Mutating a minibinder against Peptidase E

The target is Peptidase E from Actinomycetota, possibly a single domain of it.

Target sequence: MGGGGFTMEPEVPALDHFLLSLTGKREPRLLYLPTASGDPVEQVDRFHAAYDGTAAATTVLSLFRLHENPVALHGLVLGHDLVYVGGGSMRNMLAIWREHGLDAILREAWEHGIVLAGLSAGAMCWFAGGITKSGGRPAPIAGLGLLPYSFSAHRDGDPDRLPAYREAVRTGALPAGWAADDGVGLLFEGDRLVMAVSSRPGAGAARIEADGTETEIAVQELPRADDRALRPVPHDILEFRALRRARG

Starting binder: MKTYKEQLEERLDFVLKQFKEGKLSFREAILMGKILLIYFYRTQPEDDIITEKEIKEIREKFMKKLEELAQ

In silico complex, binder last:
Amino acid sequence: MGGGGFTMEPEVPALDHFLLSLTGKREPRLLYLPTASGDPVEQVDRFHAAYDGTAAATTVLSLFRLHENPVALHGLVLGHDLVYVGGGSMRNMLAIWREHGLDAILREAWEHGIVLAGLSAGAMCWFAGGITKSGGRPAPIAGLGLLPYSFSAHRDGDPDRLPAYREAVRTGALPAGWAADDGVGLLFEGDRLVMAVSSRPGAGAARIEADGTETEIAVQELPRADDRALRPVPHDILEFRALRRARG
Amino acid sequence: MKTYKEQLEERLDFVLKQFKEGKLSFREAILMGKILLIYFYRTQPEDDIITEKEIKEIREKFMKKLEELAQ
């Protein structure tokens, strides 16, 4: 999942509520990894606050305090329904994750059907690579490669990132992938893009090919959602898929 | 102005179109439909609701259309 989220549009929480819907759970357990930004208190507080008044249980993992217990990390991560990764320095985050073996745990979580989501660097990290500006100029950076594509965030908000991304794909420094505006979420099932949604009118995304072809993809705009008055979901809606599995 | 219910129905129709065009598998279309039903029901405004009876009817209609396209 990429682009947008509760930290980018705090007064329009449609993507945060969309994340809840992805779990398919009445009382989803959500895990926040703020590693890329160094666990700032304000972001941690905003994460918890985004789900206040919902049935979601929220947990934040600080690797700075759990370094010595990798078994506890495995059980913690696999005990959640969704893992959300915050933005910041992708290079720093990946270095810390590798030190703790969290990269391997997250791959296992993904293979077990746990939803992996992220914002900016946190979205980009699931892909084979994207564009970083942590060195001052935009440059390609490798991700975890769960998805064999590239991803570039901030298409509409960062004018020097998109040309660098196009060049990286053209030269083969990055594989083909997507560039997304802020507020756009890309939903993958396995390695297939199955839906794109937007929290902002007019926000979009494009597929970027090595031959220079750039194709806008269909994006479904989500209605604004207030975080008040969320409705419990009927049980039979939550079991929707079970009724059809026998057909296969 | 479209009701919240009508907006949901439009998004589900788009999923059916993508399935018909071969852009989604049957399983993927079911998953997308489920996600949309959950989102719209959970986030419905107090003055523009989708009743429990209505959401069940929408789900049944969606599944029926999807199964017809799959044949």

All structures and outcomes here are computed predictions that have not been tested by experiment.

1. Glu28, in the binder's second helix, lies against target Arg192 and Val194 and forms a salt bridge with the arginine. What does E28M do? Prediction: It is expected to reduce affinity greatly. The mutant cannot be placed reliably on the target, so its contacts are unknown. Methionine has no charge to pair with arginine, which suggests that the salt bridge helps seat the binder. The starting binder remains the working design.

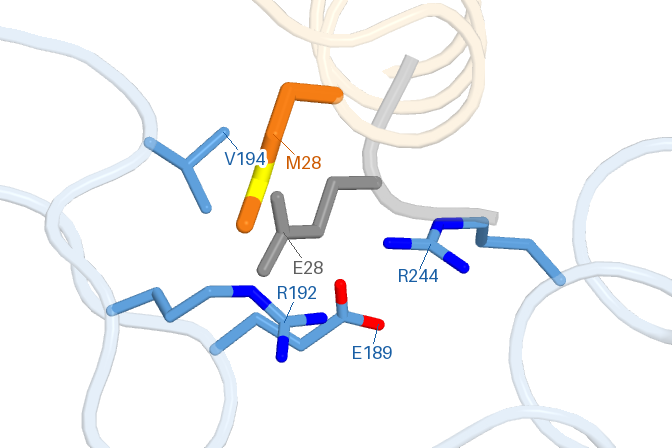
E28M with target Glu189, Arg192, Val194 and Arg244, showing the old side chain in gray, the new in orange and the target's residues in blue. Dashes in these pictures mark polar contacts in a single prediction; a bond that most other predictions lack is treated as absent in the text.

2. Binder Arg42, in helix 2, touches target Leu20, Leu230 and Val233 and shares a backbone hydrogen bond with Arg231. Binder Arg59, in helix 3, bonds to the backbone of target Asp236 and meets Ile237 and Phe240. How do R42N and R59Y fare together? Prediction: The pair is expected to reduce affinity and is dropped. Asn42 retains only target Leu230, and Tyr59 only Phe240. Binder Lys34 and Phe62 also lose contacts. The thinner interface probably explains the decline, though neither mutation is tested alone.

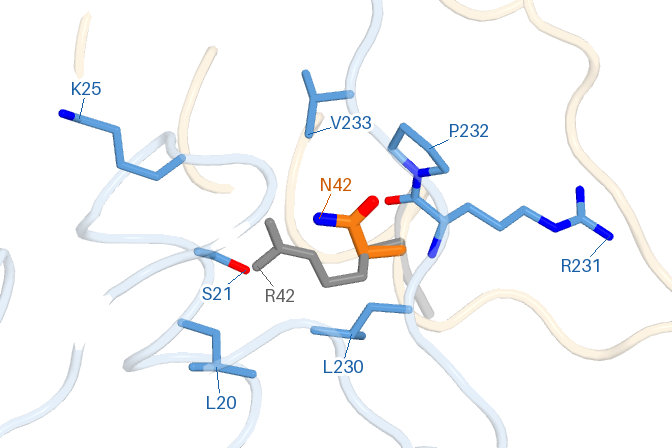
R42N with target Leu20, Leu230, Arg231 and Val233.

3. Pro45, in the loop after binder helix 2, only grazes target Arg231. What follows from P45W? Prediction: Affinity is expected to stay about the same. Tryptophan lies along target Arg224, Ala225 and Asp226 and hydrogen-bonds to the Arg224 backbone. Binder Tyr39 gains contacts, while binder Phe62 loses target Phe240. The added contacts bring no evident benefit, and proline stays.

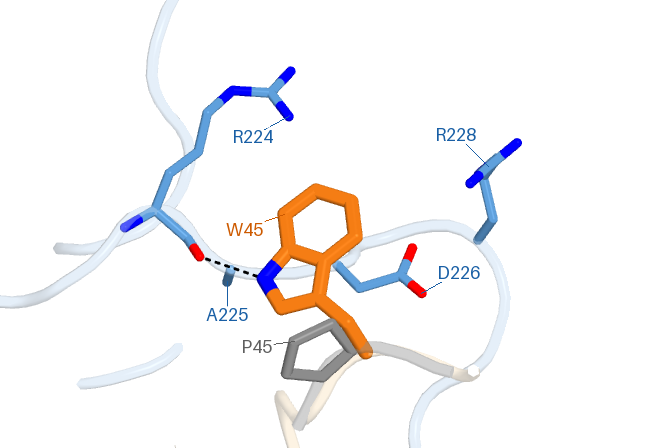
P45W with target Arg224, Ala225, Asp226 and Arg228.

4. Tyr41, in binder helix 2, rests on the target loop from Arg231 to Pro234. Does removing its hydroxyl through Y41F matter? Prediction: Little change in affinity is expected. Phenylalanine loses target Arg231 but still covers Pro232, Val233 and Pro234, so the ring probably does most of the work on this nonpolar stretch. The working design keeps tyrosine.

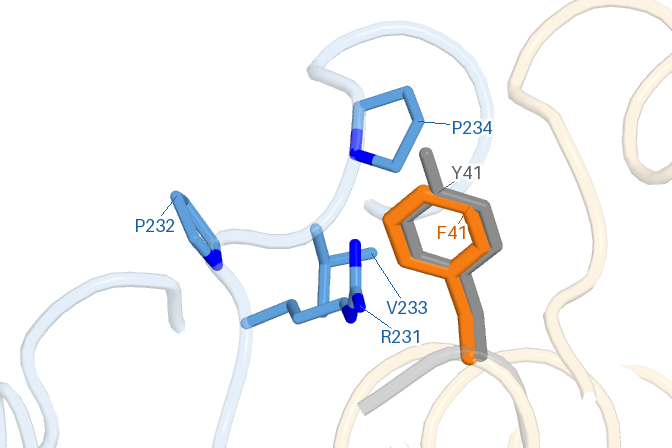
Y41F with target Arg231, Pro232, Val233 and Pro234.

5. In binder helix 2, Arg27 sits near the like charge of target Arg245, and Leu31 touches target Glu189. What happens with R27W and L31F? Prediction: Together they are expected to reduce affinity sharply, and neither is kept. Trp27 meets target Leu243, and Phe31 reaches target Leu187, Glu189 and Val194. However, binder Arg59 loses its hydrogen bond to target Asp236, and binder Phe62 leaves target Phe240. One or both bulky rings may disturb how the helices settle on the target.

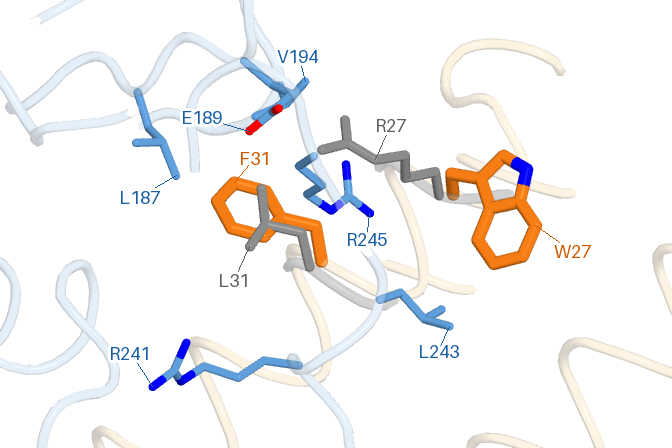
R27W and L31F with target Leu187, Glu189, Val194, Leu243 and Arg245.

6. In the binder's loops, Lys23 hydrogen-bonds through its backbone to target Arg192, and Pro45 brushes target Arg231. What is the effect of K23I with P45D? Prediction: Reduced affinity is expected, so the working design stands. Ile23 keeps the backbone bond, and Asp45 makes only faint contact with target Arg228 and Arg231. These contacts do not explain the decline.

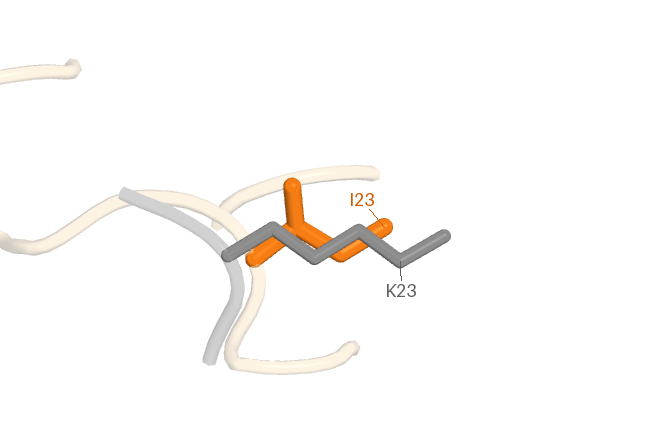
K23I, with no target residue close enough to be drawn.

7. Tyr4, in binder helix 1, rests on target Pro223, while Met32, in binder helix 2, contacts target Leu187, Val194 and Met195. How does the design respond to Y4K and M32F? Prediction: This combination is expected to reduce affinity greatly and is discarded. No dependable bound arrangement emerges. A rigid ring at position 32 might crowd the target's surface, but its effect cannot be separated from that of Lys4.

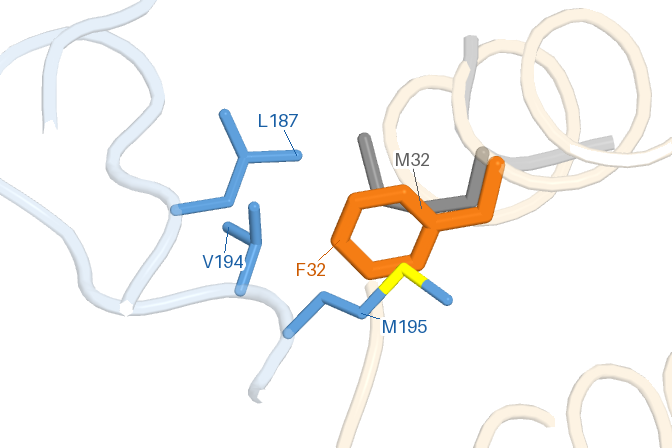
M32F with target Leu187, Val194 and Met195.

8. In binder helix 1, Tyr4 touches target Pro223, and Arg11 lies against target Gln220 and hydrogen-bonds to the Glu221 backbone. What comes of Y4R with R11Q? Prediction: The pair is expected to enhance affinity, and both enter the working design. Gln11 preserves the old contacts, while Arg4 keeps target Pro223 and adds a bond to the Arg224 backbone. Binder Tyr39 gains packing against target Ala14 and Pro223, and binder Thr43 forms a backbone bond with target Asp226. A closer fit along this target loop is the likely reason, although neither mutation can take sole credit.

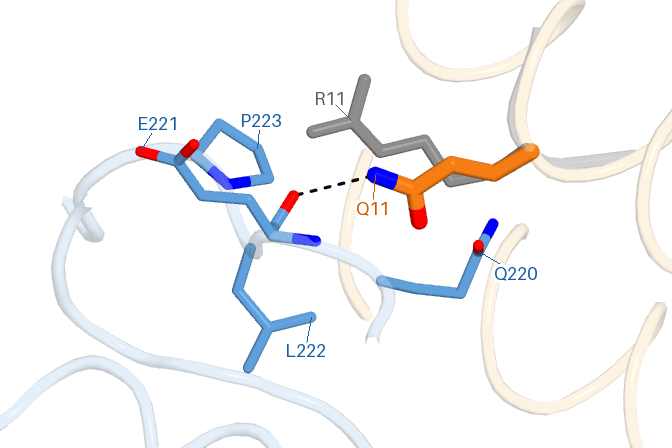
R11Q with target Gln220, Glu221, Leu222 and Pro223.

9. Met32, in binder helix 2, reaches target Leu187, Val194 and Met195. What does shortening it with M32A do? Prediction: Alanine is expected to enhance affinity and is carried forward. It only skims target Val194 and Met195, while the backbone of binder Gln11 gains a hydrogen bond to target Gln220. A small side chain may let the binder settle better, even opposite a hydrophobic patch. That would also fit the result with phenylalanine in trial 7.

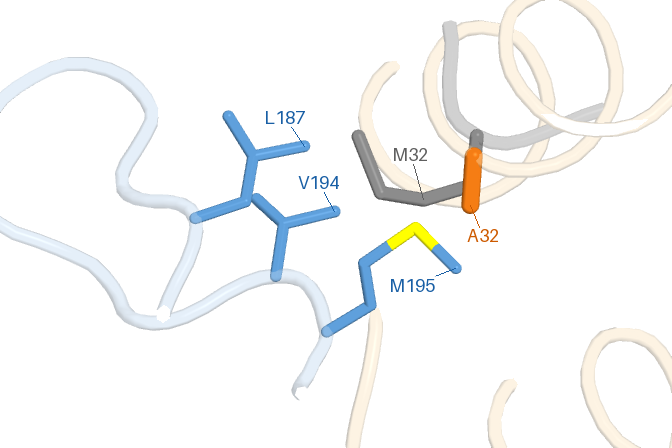
M32A with target Leu187, Val194 and Met195.

10. Glu46, in the loop after binder helix 2, has only glancing contact with target Asp226 and Ala229. How does E46F fare? Prediction: It is expected to leave affinity essentially unchanged and is not adopted. The ring merely brushes target Asp226, and binder Arg42 loses a bond to the backbone of target Lys25. Position 46 seems too peripheral to bury a hydrophobic group.

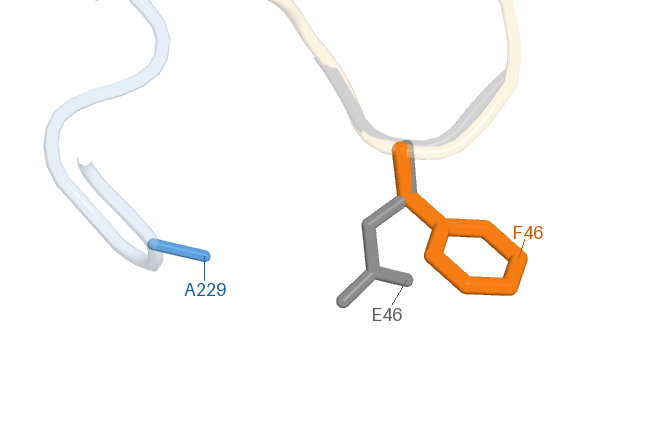
E46F with target Ala229.

11. Phe26, in binder helix 2, grazes target Arg244. Binder Arg59, in helix 3, now holds target Asp236 by both a hydrogen bond and a salt bridge, and touches Ile237 and Phe240. What do F26I and R59Y do? Prediction: No appreciable shift in affinity is expected, and neither is retained. Ile26 has no lasting contact, and Tyr59 keeps only target Ile237. New contacts from binder Lys34 to target Ile237, and from binder Ile55 to target Pro234, may offset the losses.

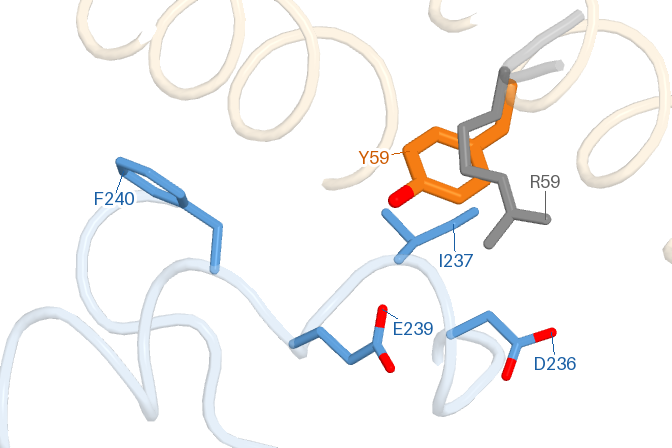
R59Y with target Asp236, Ile237, Glu239 and Phe240.

12. In binder helix 2, Arg27 brushes target Arg245, while Arg42 touches target Leu230 and Val233 and bonds to the backbones of Lys25 and Arg231. What results from R27K with R42Q? Prediction: Expected affinity holds roughly level, so both arginines stay. Lys27 finds no steady partner. Gln42 loses the packing and trades target Lys25 for the His17 backbone, but preserves the backbone bond with Arg231. Asn42 lacks that bond in trial 2, so it may matter more than the side-chain contacts.

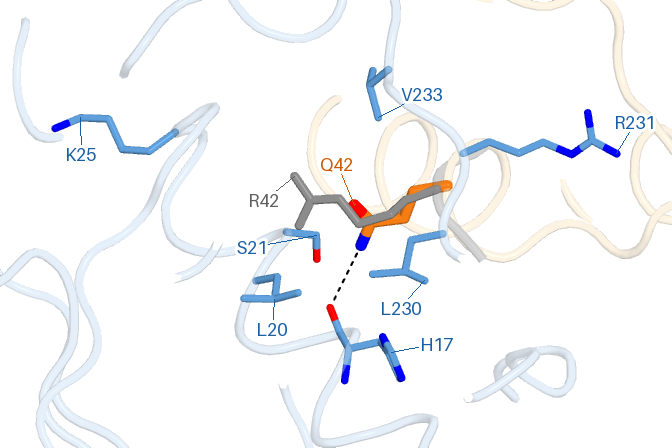
R42Q with target His17, Lys25, Leu230, Arg231 and Val233.

13. Gly33, in binder helix 2, makes no consistent contact with the target. Does G33V make a difference? Prediction: Affinity is expected to be much the same. Valine only just reaches target Phe240, probably burying too little surface to matter. Glycine remains in the working design.

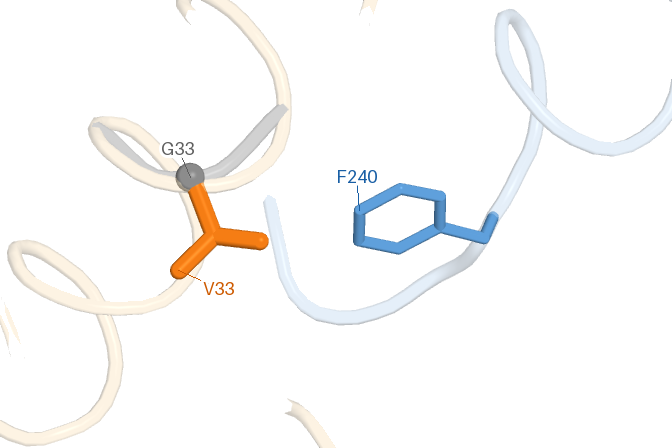
G33V with target Phe240.

14. Gln7, in binder helix 1, lies against target Pro223, and binder loop residue Glu46 skims target Asp226 and Ala229. What happens with Q7A and E46K? Prediction: The pair is expected to have little effect on affinity and is set aside. Ala7 loses touch with the target, Lys46 hardly reaches target Asp226, and binder Arg59 loses its salt bridge to target Asp236. The lost contacts appear dispensable here, and the reversed charge finds no firm partner.

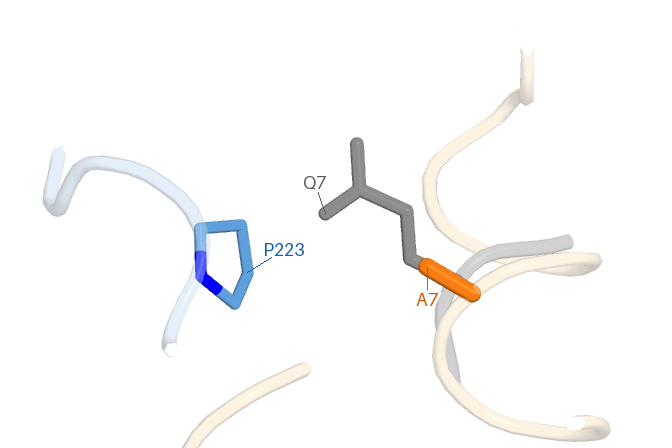
Q7A with target Pro223.

15. Lys34, in binder helix 2, lies against target Leu238 and Phe240 and hydrogen-bonds to both backbones. What does K34M do? Prediction: About the same affinity is expected, and lysine is retained. Methionine gives up both bonds and target Leu238 but stays against Phe240, while binder Ile35 gains contact with target Ser21. The bonds may add little net benefit, since water can also satisfy such groups.

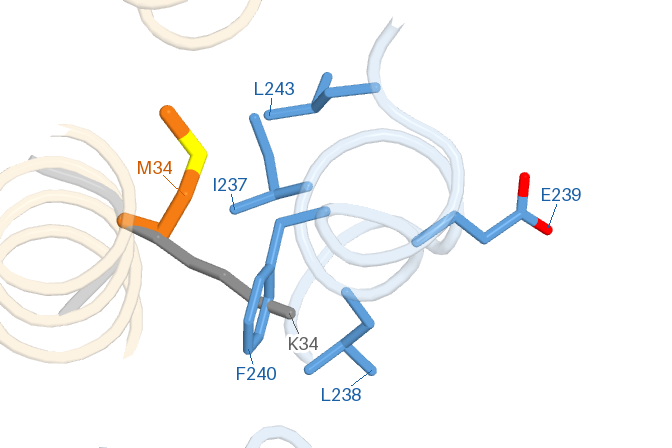
K34M with target Ile237, Leu238, Glu239, Phe240 and Leu243.

16. In binder helix 2, Ala32 lightly touches target Val194 and Met195, and Ile38 sits among target Ser21, Val233 and Leu238. How do A32M and I38T fare? Prediction: They are expected to reduce affinity, and the working design is unchanged. Met32 regains its earlier contacts, Thr38 loses target Leu238, and binder Gln11 and Arg42 lose bonds to target Gln220 and Lys25, respectively. Reversing trial 9 could account for the decline, so the effect of threonine itself is uncertain.

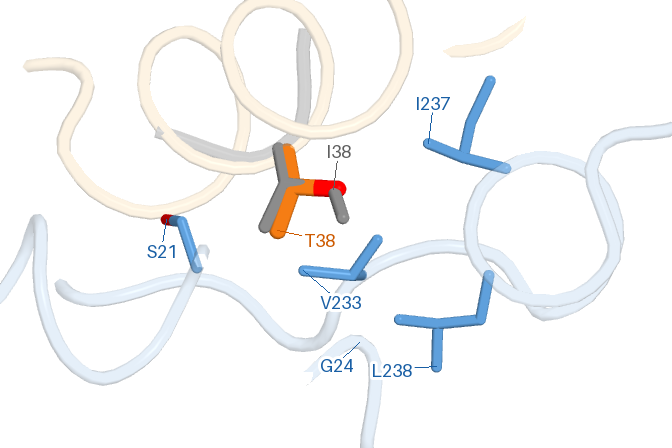
I38T with target Ser21, Val233 and Leu238.

17. Also in binder helix 2, Arg27 grazes target Arg245, and Ile35 rests on target Phe18 and Leu22. What is the effect of R27K with I35T? Prediction: These mutations are expected to enhance affinity, and both are kept. Lys27 forms a salt bridge with target Glu189, and Thr35 adds target Ser21 to the existing contacts. Binder Leu31 gains target Leu22 and binder Tyr39 gains target Ala225, though binder Gln11 loses its backbone bond to target Gln220. The charge pair and the smaller side chain may together improve the fit. Lys27 forms no such bridge in trial 12, so its role seems to depend on context.

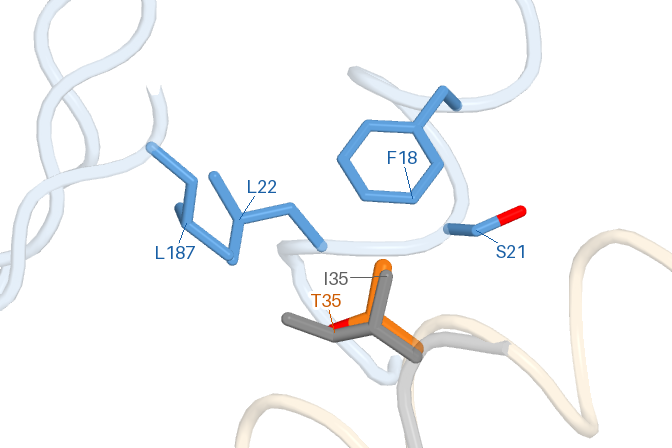
I35T with target Phe18, Ser21, Leu22 and Leu187.

The best design overall is that of trial 17, carrying Y4R, R11Q, R27K, M32A and I35T. Together these are expected to enhance affinity greatly over the start, and the interface is predicted with confidence.

Final binder: MKTRKEQLEEQLDFVLKQFKEGKLSFKEAILAGKTLLIYFYRTQPEDDIITEKEIKEIREKFMKKLEELAQ

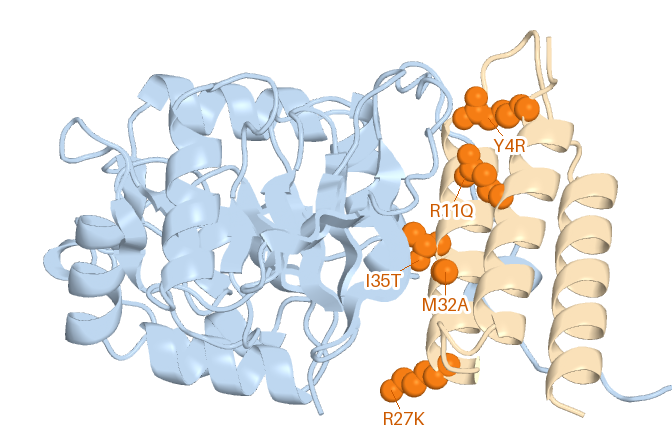
The final complex, with the target in pale blue, the binder in pale orange and the side chains that differ from the start as orange spheres.

The predictions favor a binder whose second helix carries the interface. Binder Tyr39 spans the target helix around His17 and Phe18 and the loop around Pro223, while binder Ile38 meets target Ser21, Val233 and Leu238. An aromatic ring at binder position 41, either tyrosine or phenylalanine, covers target Pro232 to Pro234. Against the target's strands, the favored binder residues are acidic Glu28 opposite Arg192 and small Ala32 opposite Val194 and Met195. Binder Lys27, facing target Glu189, is favored together with compact Thr35. In helix 1, binder Arg4 and Gln11 are favored as a pair, offering hydrogen bonds to the target's backbone, while helix 3 helps cover target Ile237 and Phe240.

The predictions argue against replacing binder Glu28 with a nonpolar residue, enlarging position 32, or placing large rings at both 27 and 31. They also disfavor R42N with R59Y, and K23I with P45D. Extra hydrophobic bulk at binder positions 33, 45 or 46 brings no expected gain in affinity.